# Reading a minibinder's interface with a bacteriocin-protection protein

The starting design is a helical minibinder of 77 residues, set against a bacterial bacteriocin-protection protein.

Target sequence: MSPAKKTPPAKKSAPAKKSAPAKKKAPAEKAAPAAKKVSAPPGATPTGDLPIVFFADAGAFDTWLAKHHATSSGAWLKLSKKGATVTSLTYNEAVERALIWGWIDSQKGRFDEAAYILKFTPRGPRSIWSKINRDKAAALIAEGRVKPSGLAEIERAKKDGRWDAAYDSQSKATIPEDLAQALAANPRAEAFFATLNSVNRYAILFRIHNVKKAETRARKIVQYVDMLARHEKIHD

Starting binder: SLKERMKELEEKMDLIYNEVFLKDGELEKEGKTEKENKIDKLKLYSRSALAEFQETGDEEDEEISEYYGEKLEKEMK

This is the structural model for those sequences.
């Protein structure tokens, strides 16, 4: 049966075709790859009432989120370990799709020798943002990829200050150039800063990184350098 | 040691938790139960530990992330 046959031949110098009227069966929409629920093996982390779900790729997870993001309280994603023979979506792909829909990874669990599980849940009103996830979300917004549910969570975080307070990972907190210059100009402060333990160093870096106004930031740098020159620290 | 690394993680995350929820010197968490505060902190510890593991791939970071994941599940029970 010729599905899109037009009675008069030709003519198209005008409009592309396709028309009309009769409600032909649309081309079959391709079903996204189905989410596969899996059973936990012995020794896996207990998962409570949430399902363990396998996704072969990011498209499958995106389709699942499109259907469930507003009604589900969470899922444990089964992710393949390095070198496993079965391929899953990657961690970075999962985080990206979660950000798009206003979800977050929160917990890692054991599964077996070839896979692990990560719990993904909707973001709540008290969910703190990492700087890495803030930066990823900002890039996704610029690309026009964030869904209304993801935008709503980001706007809530901007409104209540959680967006601006986003933290660095412990391993990536670095000395910003303006602090480094101020320390170099004050040898007593610089020497004492070098003696700080990890927590006191992080406390100073975190409080400087989170200041938005340049004038306030400059004042805090002066205050912290003066404090360090007196051999004082924020956290005892 | 593993215990020292976990103590440092908790202390750093407590700084962040307090800064986010004690802005302007106010206790915005008034009215929350002790259990709810503990769960919020455990979520932050768990997410931070998971992020470190994803960055480093270290077995100790993996163990720390799995510890907080298990502890959080017990607490949310």
């Amino acid at each position: 049966m010729s599905p899109a046959k037009k009675t008069p031949p030709a003519k198209k110098s005008a409009p592309a075709k396709k028309s009309a009227p009769a409600k032909k069966k649309a081309p079959a929409e391709k079903a996204a790859p189905a989410a596969k629920k899996v059973s936990a093996p012995p020794g896996a982390t207990p998962t409570g009432d949430l399902p363990i779900v396998f996704f072969a790729d990011a498209g499958a997870f995106d389709t699942w989120l499109a259907k469930h993001h507003a009604t589900s309280s969470g899922a444990w994603l089964k992710l393949s370990k390095k070198g496993a023979t079965v391929t899953s979506l990657t961690y970075n792909e999962a985080v990206e799709r979660a950000l798009i829909w206003g979800w977050i990874d929160s917990q890692k669990g054991r599964f077996d020798e070839a896979a692990y599980i990560l719990k993904f849940t909707p973001r709540g009103p008290r969910s703190i943002w990492s700087k890495i996830n803030r930066d990823k979300a900002a890039a996704l917004i610029a690309e026009g990829r964030v869904k209304p549910s993801g935008l709503a969570e980001i706007e809530r975080a901007k409104k209540d200050g959680r967006w601006d307070a986003a933290y660095d990972s412990q391993s990536k907190a670095t000395i910003p150039e303006d602090l480094a210059q101020a320390l170099a100009a004050n040898p007593r402060a610089e020497a004492f800063f070098a003696t700080l333990n990890s927590v006191n160093r992080y406390a100073i870096l975190f409080r400087i990184h989170n200041v938005k106004k340049a004038e306030t930031r400059a004042r805090k740098i002066v205050q912290y350098v003066d404090m360090l020159a007196r051999h004082e620290k924020i956290h005892d | 040691s593993l215990k020292e690394r976990m103590k440092e993680l908790e202390e750093k995350m407590d700084l962040i938790y307090n800064e986010v929820f004690l802005k302007d010197g106010e206790l915005e968490k008034e009215g929350k139960t002790e259990k709810e505060n503990k769960i919020d902190k455990l979520k932050l510890y768990s997410r931070s530990a998971l992020a470190e593991f994803q960055e480093t791939g270290d077995e100790e970071d993996e163990e720390i992330s799995e510890y907080y994941g298990e502890k959080l599940e017990k607490e949310m029970k």

The binder's helix 1 lies along target V199, Y202, A203 and F206, with binder I16 also reaching target I128 and Y167. Helix 3 runs from target R126 across the strand bearing D105 and S106, and touches the target loop at S171. Helix 4 meets target Q107, K108 and R110, partly through salt bridges.

All structures here are modelled, and every reported effect rests on a computed assessment of the interface rather than on a measurement. Each design makes substitutions in the baseline, the best binder so far.

## F53Y, Q54Y and G69P

Tighter or looser binding after F53Y, Q54Y and G69P? Much looser, by prediction. No reliable pose emerges, so the new contacts are unknown. In the baseline, binder F53 rests on target K108, binder Q54 on target Y91, and the backbone of binder G69 hydrogen-bonds to target Q107. Proline lacks an amide hydrogen and distorts helices, making it a plausible culprit, though the tyrosines cannot be cleared.

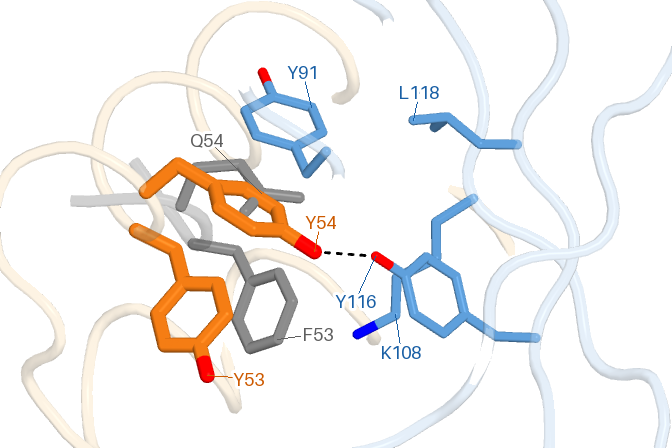
Binder Q54Y and F53Y near target Y91, K108, Y116 and L118, with old side chains gray, new ones orange and target residues blue. Each close-up shows one of several predicted models, with close polar atoms joined by dashes; the text counts only contacts that most of the models share.

## K12E, Q54H and E66Y

Would K12E, Q54H and E66Y help or hurt the interaction with the target? Neither, really, in the model. Binder E12 keeps a hydrogen bond to target Q170 but loses target S198, which binder E8 picks up. Binder H54 still touches target Y91. Binder Y66 gives up salt bridges to target K108 and R110 and lies along K108, G109 and R110, so packing may be able to replace charge there.

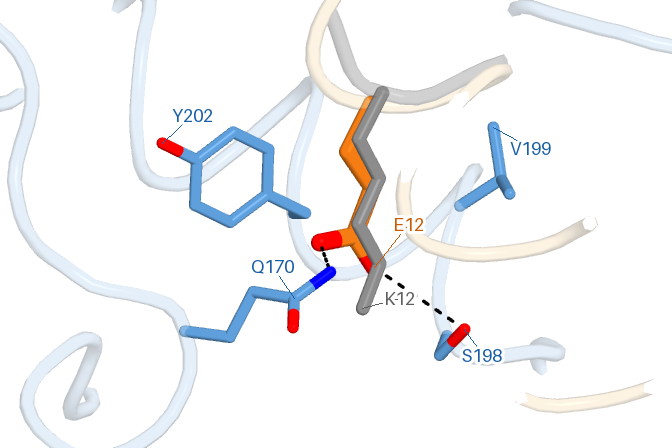
Binder K12E beside target Q170, S198, V199 and Y202.

## E8R, E52D and E73P

Is the combination of E8R, E52D and E73P harmful or helpful to the complex? Very harmful, the prediction says, and it yields no trustworthy pose. Binder E8 originally touches target V199, binder E52 hydrogen-bonds to the target's Q170–S171 loop, and binder E73 bonds to target Q107 and K119. A reversed charge, a shortened side chain or a proline in helix 4 could each contribute.

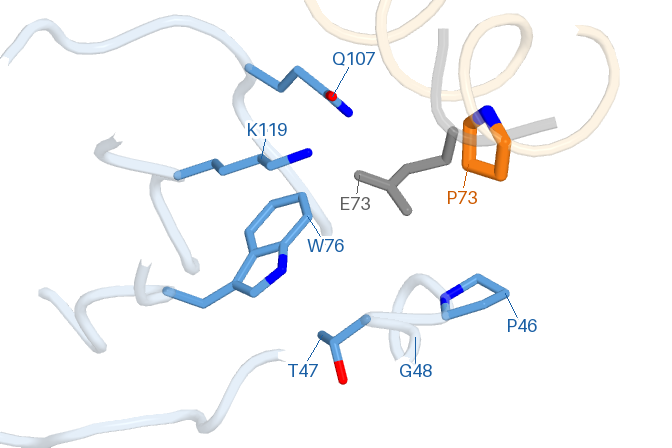
Binder E73P with target P46, W76, Q107 and K119.

## R47L, E52Y and S65V

Do R47L, E52Y and S65V make binding tighter or looser? Far looser is the prediction, with the binder's placement uncertain. Leucine cannot make binder R47's side-chain hydrogen bond to target S127, and tyrosine is unlikely to mimic binder E52 at target S171. Valine also adds branching where binder S65 meets target K108. The individual costs cannot be separated.

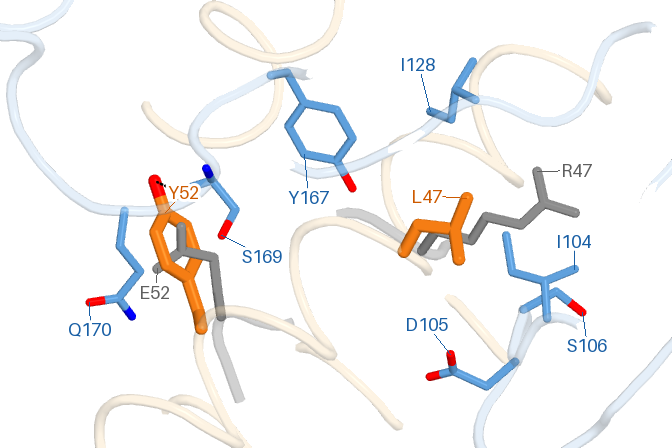
Binder R47L and E52Y with target I104, D105, S106, Y167 and Q170.

## L9M, F21Y and L50E

Would L9M, F21Y and L50E help or hurt? The computed effect is about nil. Binder M9 makes fuller contact with target Q170, while binder Y21 keeps target I128 but leaves R126. Binder E50 trades contacts with target D105 and L118 for one with Y91 and a salt bridge to K108. Position 50 appears to tolerate a polar group that can pair with this lysine.

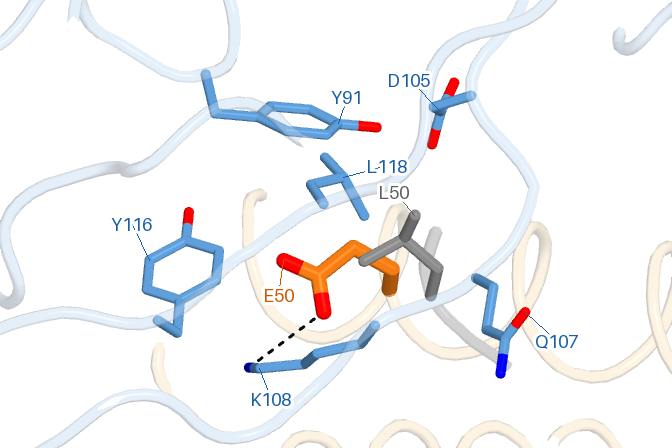
Binder L50E among target Y91, D105, K108 and L118.

## F21H, S46N and L72E

Are F21H, S46N and L72E harmful or helpful together? They are predicted to be very harmful, and no dependable pose results. In the baseline, binder F21 covers target R126 and I128, binder S46 hydrogen-bonds to the backbone of target S106, and binder L72 leans on target Q107. Making two hydrophobic side chains polar may weaken the interface or the binder's fold, and the asparagine's role is unknown.

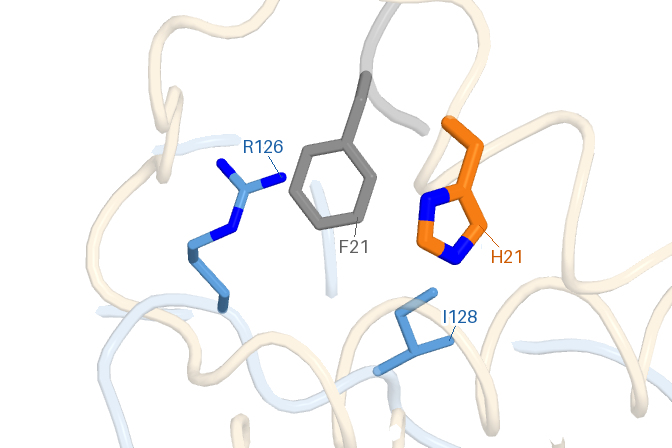
Binder F21H, laid onto the baseline's pose, beside target R126 and I128.

## E19K, R47H and L50Y

Tighter or looser with E19K, R47H and L50Y? The model expects much looser binding. Binder K19 stays on target F206. Binder H47 loses target I104, S106 and S127, instead touching D105 and hydrogen-bonding to Y167, while binder Y50 adds a hydrogen bond to target Y116. Binder I16 slips off target Y202, and binder V20 off target I128. The new bonds may come at the price of helix 1's seating.

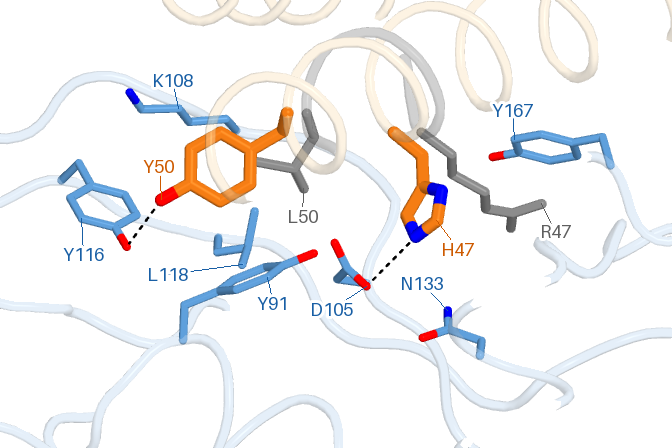
Binder R47H and L50Y with target Y91, D105, K108, Y116 and Y167.

## R47Y, Q54E and E73I

Would R47Y, Q54E and E73I help or hurt the interaction? They are predicted to hurt badly, and the binder adopts another pose. Binder Y47 now lies on target A203, R207, I234 and H235, binder E54 pairs with target K220, and binder I73 has no consistent partner. Removing the polar anchors at 47 and 73 together may leave the original arrangement too little support.

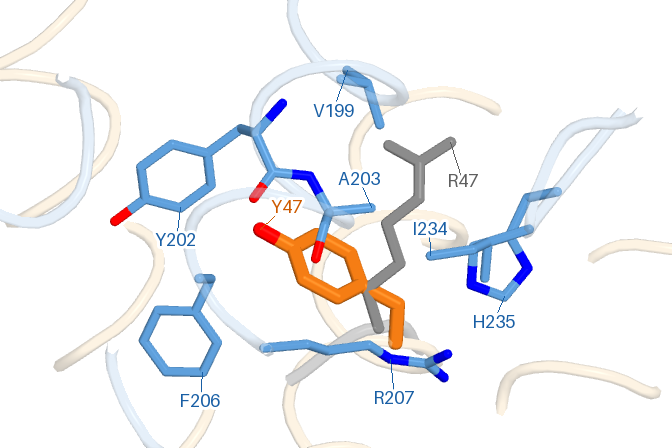
Binder R47Y near target A203, F206, R207, I234 and H235, with the baseline binder laid onto this design's pose.

## Q54H, E66F and G69S

Are Q54H, E66F and G69S harmful or helpful to the complex? Helpful, by prediction, and this design becomes the baseline. Binder H54 keeps target Y91, and binder F66 spreads over target K108, G109 and R110, with binder E63 now forming a salt bridge to that arginine. Binder S69 retains the backbone bond to target Q107 and adds hydrogen bonds to Q107 and the K108 backbone.

H54 and an aromatic at 66 also appear in an earlier, neutral design, which makes the serine an attractive explanation. It also suits a helix better than glycine, but no design isolates it.

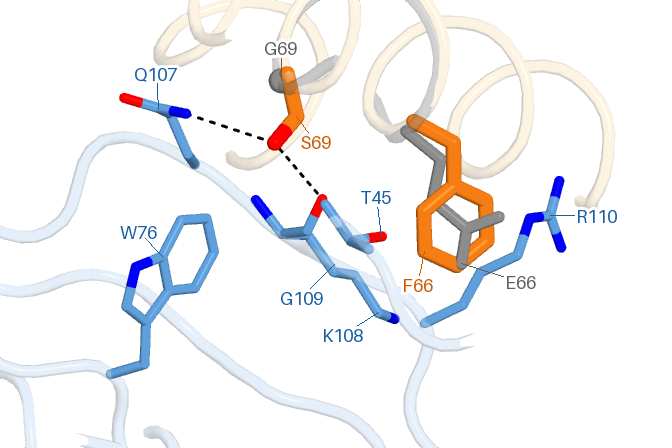
Binder E66F and G69S against target Q107, K108, G109 and R110.

## E11V, K12A and E73W

Is binding tighter or looser after E11V, K12A and E73W? Far looser, as modelled. Binder V11 keeps target V199 and adds H235, but binder A12 no longer reaches target S198 or V199 and makes no hydrogen bonds to the target. Binder W73 touches only target P46, giving up W76, Q107 and K119. Losing polar contacts at two separate patches may explain the drop.

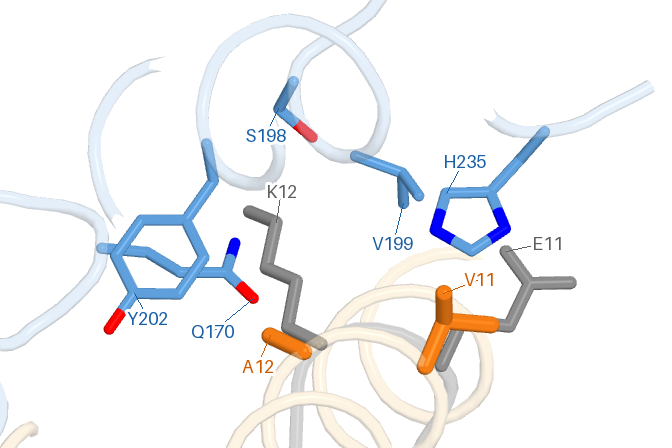
Binder K12A and E11V near target Q170, S198, V199, Y202 and H235.

## E52D, F66N and E73I

Would E52D, F66N and E73I help or hurt? The prediction is that they hurt greatly. The shorter binder D52 keeps a hydrogen bond to target S171 but loses those to the loop's backbone. Binder N66 hydrogen-bonds to target K108 yet covers less of the strand, and binder I73 only grazes target T45 and Q107. Any of these thinner contacts could matter.

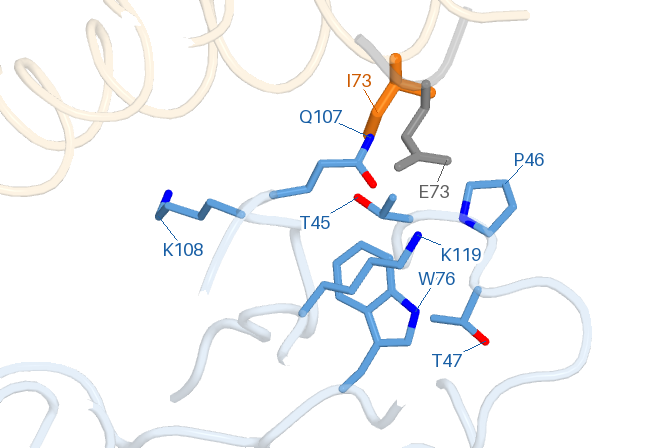
Binder E73I with target T45, W76, Q107 and K119.

## E19Y, S48F and L50N

Are E19Y, S48F and L50N harmful or helpful? Neither; the computed result is roughly neutral. Binder Y19 exchanges a salt bridge to target R207 for contacts with A165 and N210, binder F48 settles on target Y167, S169 and Q170, and binder N50 hydrogen-bonds to target K108. Meanwhile binder E73 loses target W76 and K119, so gains and losses may cancel.

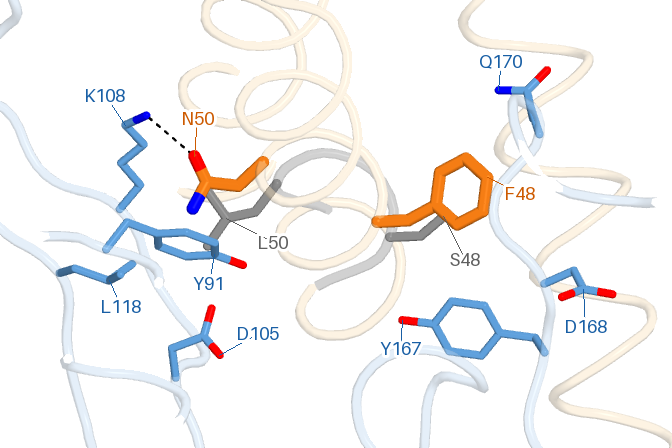
Binder L50N and S48F with target K108, L118, Y167 and Q170.

## E19Y, V20F and K32L

Tighter or looser after E19Y, V20F and K32L? Neither, really, according to the model. Binder Y19 again gives up target R207, and binder F20 extends from target R162 to I128 and A165. Binder L32 still touches target R126 without placing a positive charge beside it. These changes look attractive, and the contacts do not explain the lack of gain.

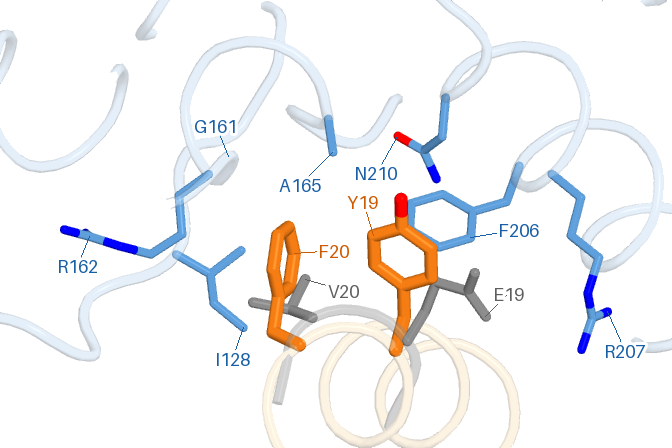
Binder V20F and E19Y with target I128, R162, A165, F206, R207 and N210.

## L15T, S46Y and L50N

Would L15T, S46Y and L50N help or hurt the interaction? They are predicted to help, and all three carry into a new baseline. Binder T15 keeps target A203 and hydrogen-bonds to H235. Binder Y46 gives up serine's bond to the target S106 backbone, but lies across target D105 through K108, reaches L118 and hydrogen-bonds to D105. Binder N50 bonds to target K108.

The tyrosine seems to take over surface that binder L50 vacates. That is a likely source of the gain, although the three substitutions share the credit.

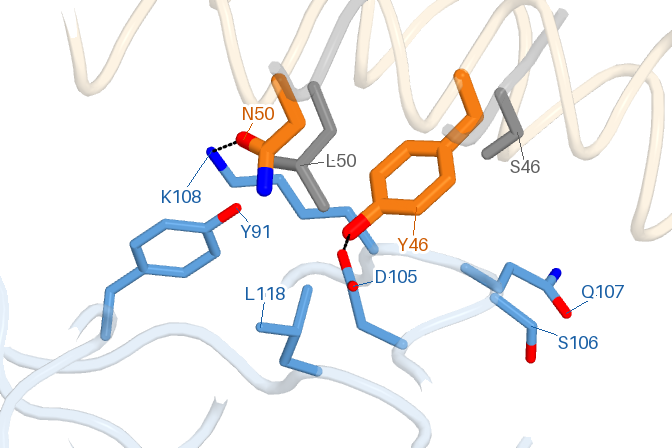
Binder S46Y and L50N against target D105, S106, Q107, K108 and L118.

## G25S, K32L and N50L

Is the set G25S, K32L and N50L harmful or helpful? Harmful, by prediction. Binder S25, like the glycine, has no stable contact, and binder L32 stays on target R126. Binder L50 touches target Y91 and K108 but cannot keep asparagine's hydrogen bond, while binder K12 loses packing on target Q170, S198 and V199. Since K32L appears in an earlier neutral design, suspicion falls on position 50 or on the loss of a flexible loop glycine.

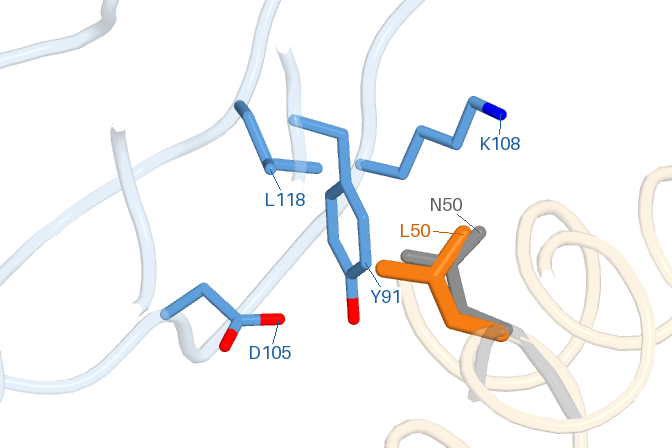
Binder N50L near target Y91, D105, K108 and L118.

## E8D, E11R and Y17R

Do E8D, E11R and Y17R tighten or loosen binding? Predicted binding hardly changes. Binder D8 keeps the hydrogen bond to target S198, and both it and binder R11 touch target V199. Binder R17 stays on target I128 but loses the bond to R126. The charge reversal at 11 may be tolerated because either side chain can offer its aliphatic stem to the valine.

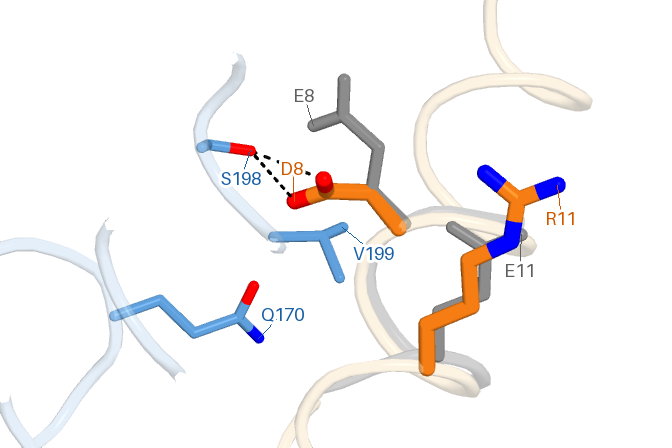
Binder E8D and E11R beside target Q170, S198 and V199.

## M13F, T15V and T56H

Would M13F, T15V and T56H help or hurt? Neither, as far as the model shows. Binder F13 keeps target Y167, and binder H56 finds no lasting partner. Binder V15 loses target A203 and the hydrogen bond to H235, only brushing F206. That bond therefore seems dispensable, which points further toward positions 46 and 50 for the earlier gain.

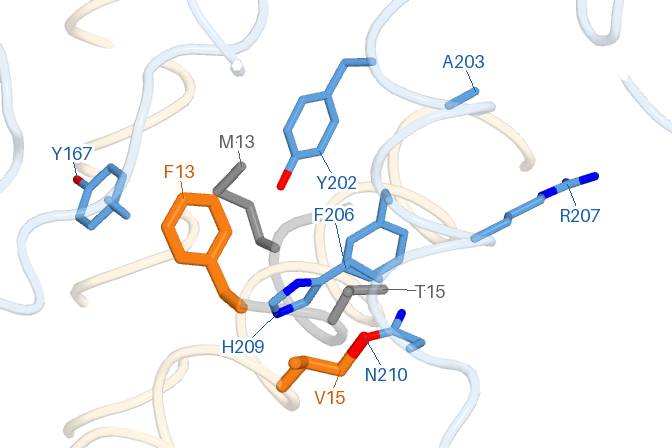
Binder T15V and M13F with target Y167, Y202, A203 and F206.

## The resulting design

The best design overall carries L15T, S46Y, L50N, Q54H, E66F and G69S. It is predicted to bind better than the start, with a confidently modelled interface.

Final binder: SLKERMKELEEKMDTIYNEVFLKDGELEKEGKTEKENKIDKLKLYYRSANAEFHETGDEEDEEISFYYSEKLEKEMK

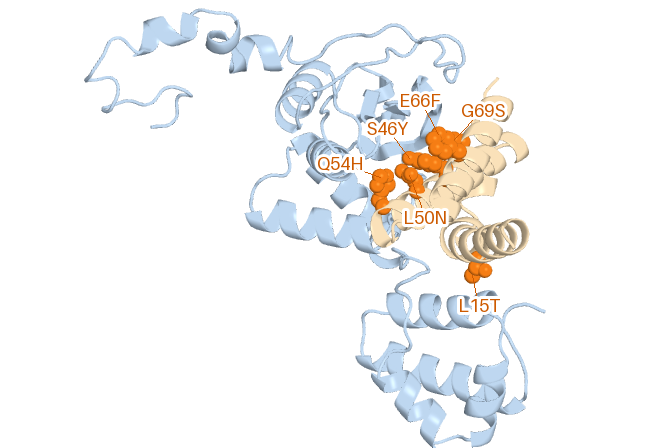
The whole final complex, with the target pale blue, the binder pale orange and side chains that differ from the start as orange spheres.

## What this target wants

The predictions favor close coverage of the target strand from D105 to R110. The preferred combination has binder tyrosine at 46 to pack and hydrogen-bond, asparagine at 50 to meet target K108, phenylalanine at 66 to lie along the strand, and serine at 69 to reach its backbone. These arrive in groups, so their separate worth remains an inference.

The predictions also favor keeping binder R47, E52 and E73. Every design replacing one of them fares far worse, though always with other substitutions present. The case for E73 is harder to explain, since in the final model it touches only target P46.

On helix 1, the favored designs keep hydrophobic I16 against target I128, Y167, Y202 and F206, an aromatic ring at 21 over target I128, and a long polar side chain at 12 near target Q170. Binder positions 11, 13 and 15 appear more permissive.

The results argue against prolines in helix 4, against removing several polar anchors at once, and against assuming that extra aromatic contact or a relieved charge clash will by itself improve predicted binding.